Interviewer: The target is a type II toxin-antitoxin system RelE/ParE family toxin from Treponema.

Target sequence: MDFSVSISNQAEEDLADIYSFILNEYKSQINAYAVLGRLYTEINNLSFMADGYHLYPNEPWYSRGLRYFSINDYSIFYIIKDVEDRKEARVTHVTNGKRDLDRFLSDMKID

Starting nanobody, numbered sequentially along the chain: QVQLVESGGGLVQPGRSLRLSCAASGYIFSSAQMAWYRQAPGKQRELVASIVGLGITLYADSVKGRFTISRDNGKNTVYLQMNSLKPEDTAVYYCNVNIGQYWGQGTQVTVSS

Designer: Every structure here, and every gain, loss or lack of effect, is computed rather than measured.

Interviewer: How does the first candidate, G53N with T57Y, fare?

Designer: It is predicted to be strongly deleterious, with no reliable binding pose. In the binder's CDR2, Gly53 grazes target Glu12 and Tyr40, while Thr57 hydrogen-bonds through its backbone to target Gln29. Both replacements add bulk, and either could be responsible.

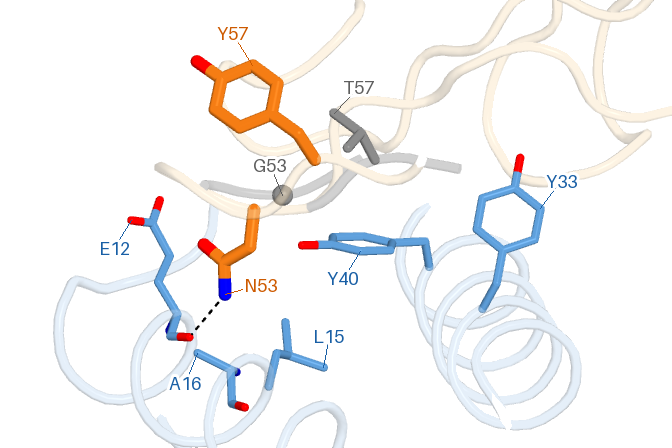
G53N and T57Y near target Glu12, Tyr33 and Tyr40, with old side chains gray, new ones orange and target residues blue. These views use one predicted model apiece and draw its polar contacts as dashes; the discussion ignores those that don't recur across predictions.

Interviewer: What about I51L with G53S?

Designer: Again the prediction is strongly deleterious, without a credible pose. The binder's Ile51 makes a backbone hydrogen bond to target Tyr33. Leucine might disturb that backbone, or even a small serine might be unwelcome at 53.

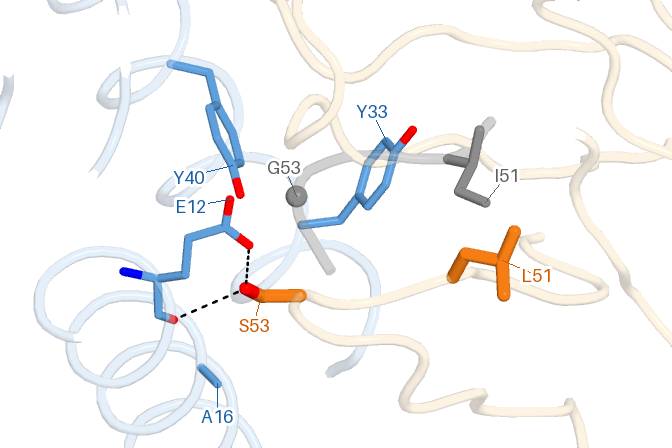
I51L and G53S near target Glu12, Tyr33 and Tyr40.

Interviewer: And F29K with G53L?

Designer: This pair is predicted to be strongly deleterious, and no convincing complex forms. Phe29, in the binder's CDR1, rests against target Val5, Ile7 and Asn44. Lysine would bring charge to a largely greasy patch, but the loss of the glycine confounds that explanation.

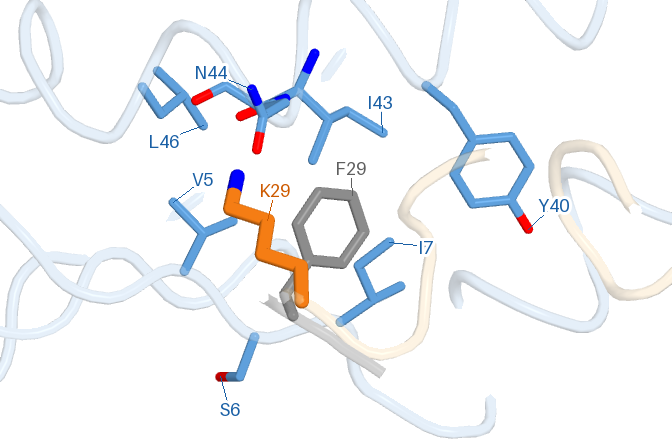
F29K laid onto the earlier pose, with target Val5, Ile7 and Asn44.

Interviewer: What does F29Y do by itself?

Designer: It is predicted to be strongly deleterious, also leaving the pose unresolved. Tyrosine adds only a hydroxyl, so the patch around target Val5 and Ile7 probably has little tolerance for extra length or polarity.

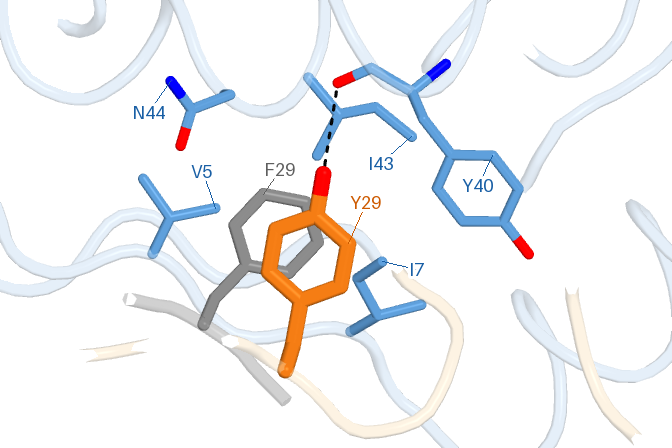
F29Y with target Val5, Ile7 and Asn44.

Interviewer: How about L54T with I56V?

Designer: The predicted effect is strongly deleterious, with no dependable pose. The binder's Leu54 lies against target Glu12, and its Ile56 covers target Ala16, Tyr19, Tyr33 and Leu36. Shortening both may remove too much hydrophobic surface from these helices.

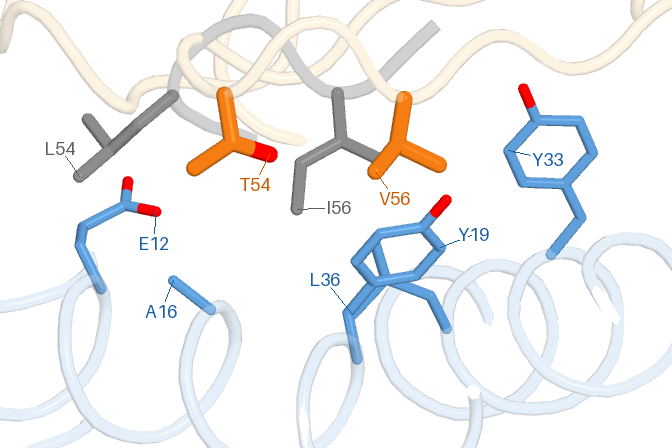
L54T and I56V with target Glu12, Ala16, Tyr19, Tyr33 and Leu36.

Interviewer: What happens with G53K alone?

Designer: It is predicted to be strongly deleterious, and the binder finds no settled position. Target Glu12 might look like a partner for lysine, but glycine may be needed for its small size or the backbone angles it allows. The starting nanobody remains the working design.

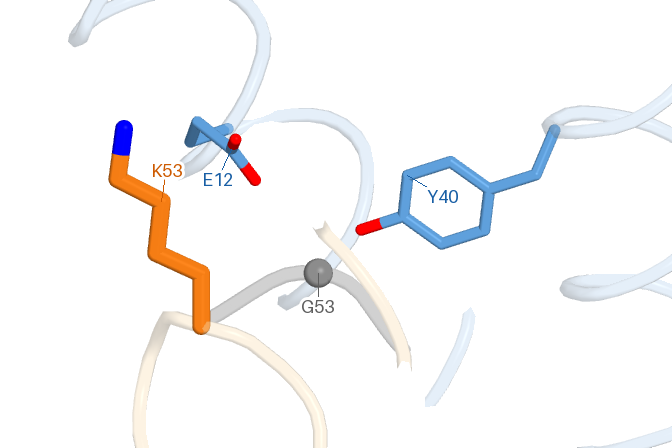
G53K with target Glu12 and Tyr40.

Interviewer: What about I99E, in CDR3?

Designer: That change is predicted to be beneficial and enters the working design. Isoleucine lay against target Gly37, whereas glutamate reaches target Arg38 and hydrogen-bonds to Thr41. An acid plausibly suits this polar, positively charged part of the helix. The binder's Phe29 and Ser50 also gain backbone hydrogen bonds to target Asn44 and Tyr33, respectively.

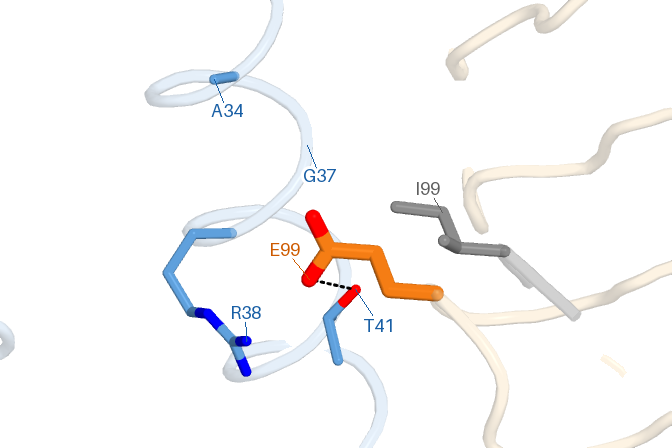
I99E with target Gly37, Arg38 and Thr41.

Interviewer: And Q33P, in CDR1?

Designer: Proline is predicted to be beneficial, so it is carried forward. The glutamine only brushed target Tyr33 and Tyr40, while the compact ring sits against target Gly37, Tyr40 and Thr41. It may let the binder settle closer: its Ala32 now meets target Asn44, and its Asn98 hydrogen-bonds to target Asn44 and Asn45. The binder's Leu54 does lose touch with target Tyr40.

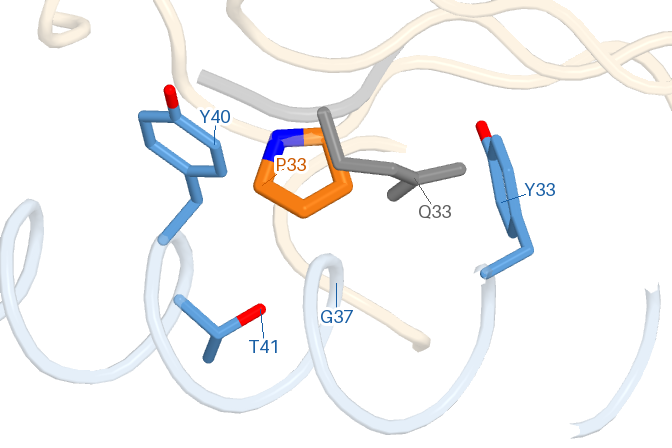
Q33P with target Tyr33, Gly37, Tyr40 and Thr41.

Interviewer: How does I51V compare?

Designer: It is predicted to be deleterious. The backbone bond to target Tyr33 disappears and the pose shifts. The binder's Ser31 gains hydrogen bonds to target Glu12 and Tyr40, but its Tyr27 leaves target Ser4 and Ser47. Isoleucine may matter for holding the loop in shape.

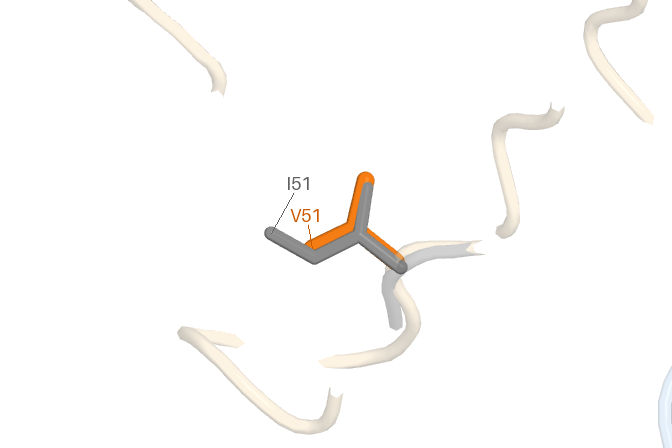
I51V, with the old binder laid onto the new pose and no target residue close enough to draw.

Interviewer: What about P33L with E99I?

Designer: Together they are predicted to be strongly deleterious. Leucine touches target Tyr33 and Gly37 but gives up proline's contacts with target Tyr40 and Thr41. Isoleucine at 99 loses the hydrogen bond to target Thr41. Both earlier gains are undone at once, so their shares are unclear.

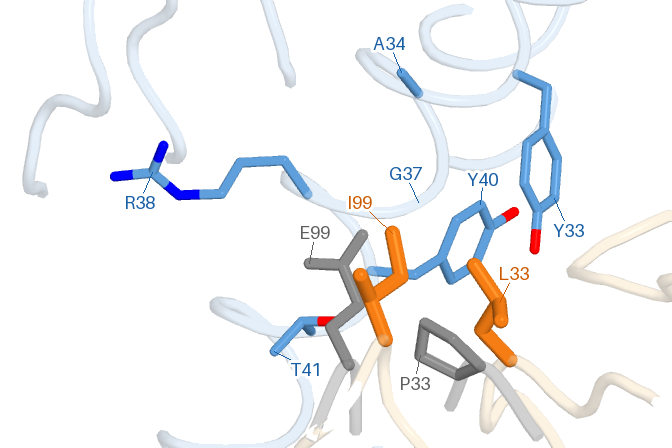
P33L and E99I with target Tyr33, Gly37, Tyr40 and Thr41.

Interviewer: And I56L?

Designer: The prediction is deleterious. Isoleucine spans target Tyr19, Tyr33 and Leu36, whereas leucine reaches only target Ala16 and Tyr19. The pose moves, and the binder's Tyr27 loses its hydrogen bond to the backbone of target Val5. Since the two side chains are isomers, shape seems to matter here.

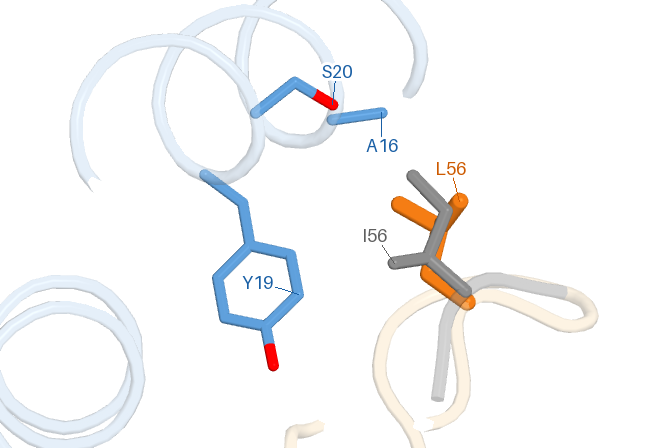
I56L with target Ala16, Tyr19 and Ser20, the old binder laid onto the new pose.

Interviewer: What comes of S50D with V52L?

Designer: This candidate is predicted to be strongly deleterious. Aspartate retains a hydrogen bond to target Tyr33, but serine's additional backbone bond is gone. Leucine keeps valine's contacts with target Tyr33, Leu36 and Tyr40 and adds Gly37. The binder's Phe29 also loses its bond to target Asn44. A partly buried charge or an awkward leucine could explain the result.

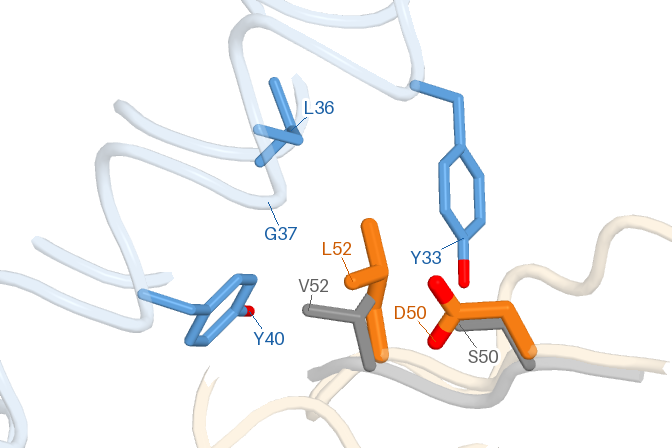
S50D and V52L with target Tyr33, Leu36, Gly37 and Tyr40.

Interviewer: How about L54T with T57I?

Designer: The combination is predicted to be deleterious. In the working design, Leu54 lies on target Leu15, Ala16 and Leu36, and Thr57 only skims target Gln29 and Tyr33. Neither replacement keeps a stable contact. Losing leucine's hydrophobic reach is the likelier cause, though it isn't isolated.

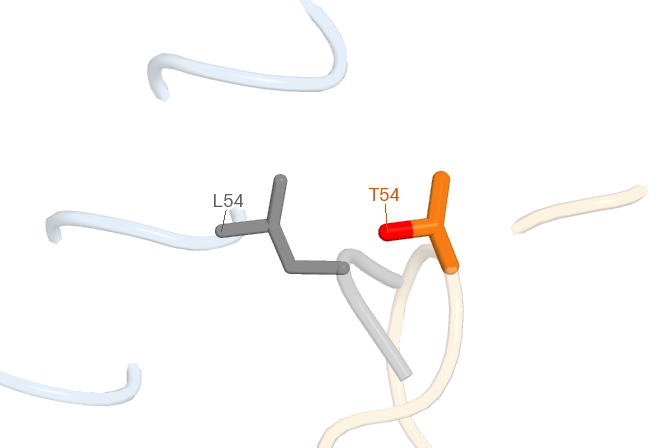
L54T, with the old binder laid onto the new pose and no target residue close enough to draw.

Interviewer: And L58I?

Designer: It is predicted to be deleterious. The binder's residue 58 leaves target Tyr33 for target Tyr19, Leu23 and Gln29. The pose shifts, and the binder's Tyr27 again lets go of target Ser4, Val5 and Ser47. The new local contacts apparently fail to make up for losses elsewhere.

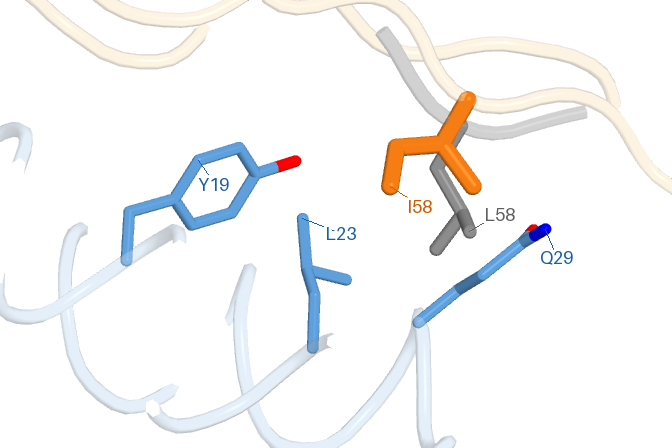
L58I with target Tyr19, Leu23 and Gln29, the old binder laid onto the new pose.

Interviewer: What about V52I with Q101R?

Designer: The pair is predicted to be beneficial, and both join the working design. Isoleucine preserves valine's contacts and adds target Gly37. Leucine did that too, so the extra contact alone is no guarantee. In CDR3, glutamine hardly reached target Asn45 and Phe48, whereas arginine lies against Phe48, perhaps helped by attraction between a cation and an aromatic ring. Either change could supply the gain.

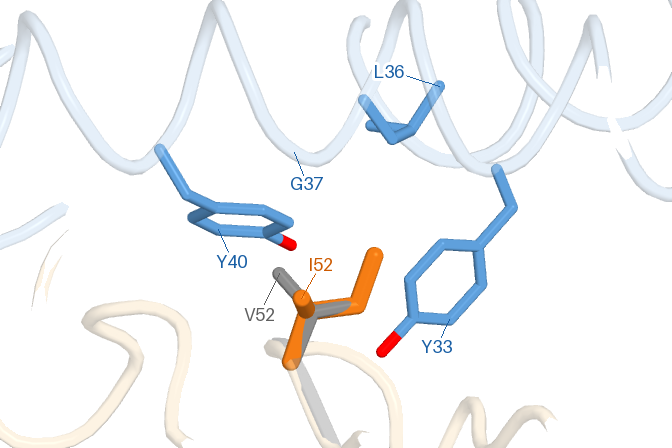
V52I with target Tyr33, Leu36, Gly37 and Tyr40.

Interviewer: How does I56M with E99D do?

Designer: It is predicted to be strongly deleterious. Methionine keeps target Tyr19 and Tyr33 and also reaches Leu36. The binder's Glu99 now has a salt bridge to target Arg38 as well as its hydrogen bond to target Thr41, and aspartate loses both. The shorter acid probably cannot reach, although methionine may contribute.

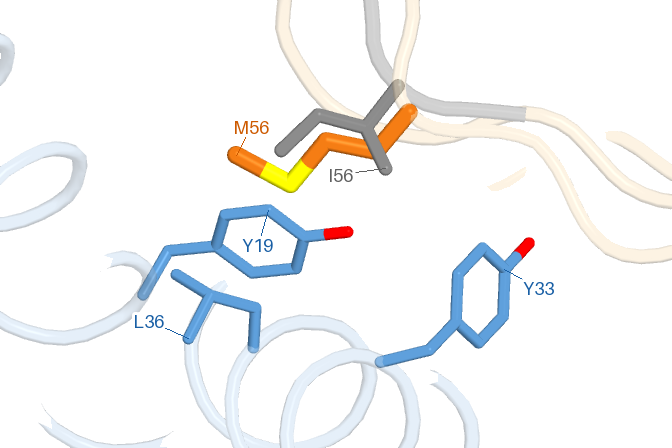
I56M with target Tyr19, Tyr33 and Leu36.

Interviewer: What does G53Y do?

Designer: Tyrosine is predicted to be deleterious. Where glycine grazed target Tyr40, the ring only grazes target Glu12. Meanwhile, the binder's Leu54 comes off target Leu15 and Ala16, and its Pro33 off target Thr41, which suggests the ring displaces useful neighbors.

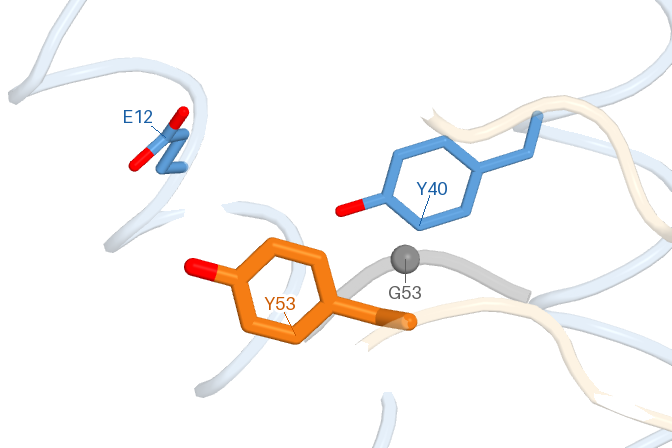
G53Y with target Glu12 and Tyr40.

Interviewer: And G53W?

Designer: The predicted outcome is strongly deleterious. Tryptophan does press against target Glu12 and Tyr40, but the binder's Pro33 loses target Thr41, its Leu54 loses target Leu15, and its Ser50 loses the backbone bond to target Tyr33. A side chain here seems to cost more than it brings.

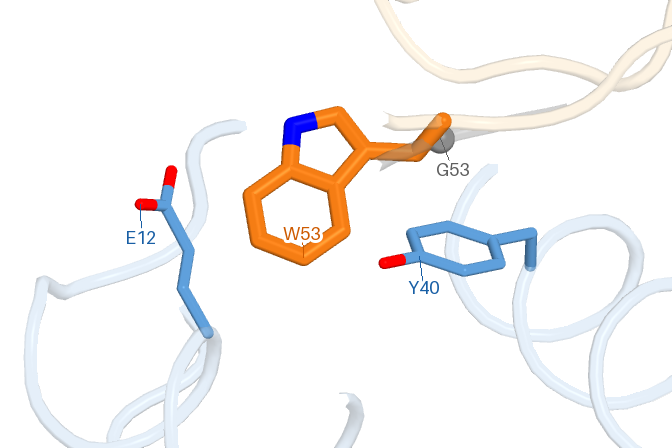
G53W with target Glu12 and Tyr40.

Interviewer: What about E99S?

Designer: Serine is predicted to be strongly deleterious. It touches target Tyr33 and Gly37, with a backbone hydrogen bond to the former, but abandons glutamate's bonds to target Arg38 and Thr41. This single change supports the idea that the position needs reach and negative charge.

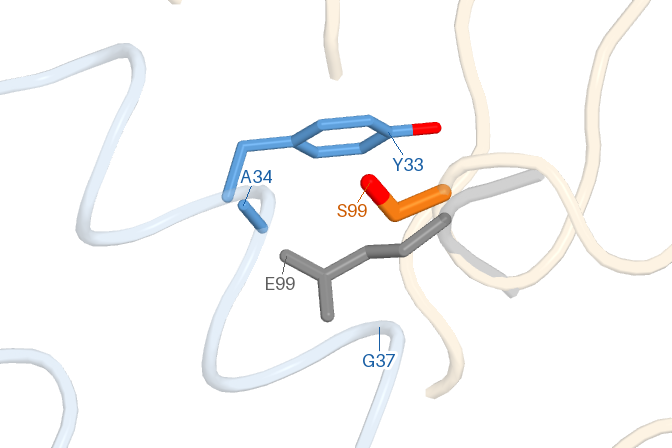
E99S with target Tyr33, Ala34 and Gly37, the old binder laid onto the new pose.

Interviewer: Which design comes out best overall?

Designer: The one carrying Q33P, V52I, I99E and Q101R. It is predicted to be far better than the start, with moderate confidence in its interface.

Its sequence: QVQLVESGGGLVQPGRSLRLSCAASGYIFSSAPMAWYRQAPGKQRELVASIIGLGITLYADSVKGRFTISRDNGKNTVYLQMNSLKPEDTAVYYCNVNEGRYWGQGTQVTVSS

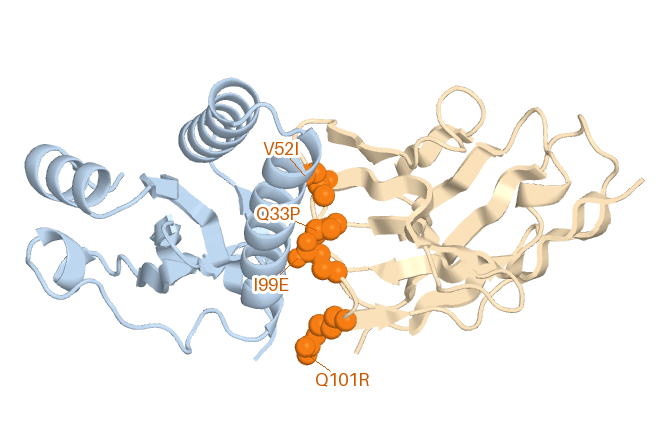
The whole final complex, with the target pale blue, the binder pale orange and side chains that differ from the start as orange spheres.

Interviewer: What does this target want from a binder?

Designer: The predictions favor close coverage of the target helix running through Tyr33, Gly37, Tyr40, Thr41 and Asn44. On the binder, that means a compact proline at 33, a long acid at 99 for target Arg38 and Thr41, and hydrogen bonds from Asn98 to target Asn44 and Asn45. Ile52 against that helix and Arg101 against target Phe48 are favored as a pair.

On one side, the binder's Tyr27 and Phe29 hold the target strand around Val5, with an unsubstituted ring preferred at 29. On the other, its Ser50 and Ile51 hydrogen-bond to target Tyr33, while its Leu54, Ile56 and Leu58 provide hydrophobic cover around target Leu15, Ala16, Tyr19 and Tyr33.

The predictions argue against replacing the binder's Gly53, adding polarity at 29, or shortening or neutralizing Glu99. They also discourage seemingly conservative swaps at 51, 56 and 58, each of which shifts the modelled pose and loosens Tyr27's hold on the target strand.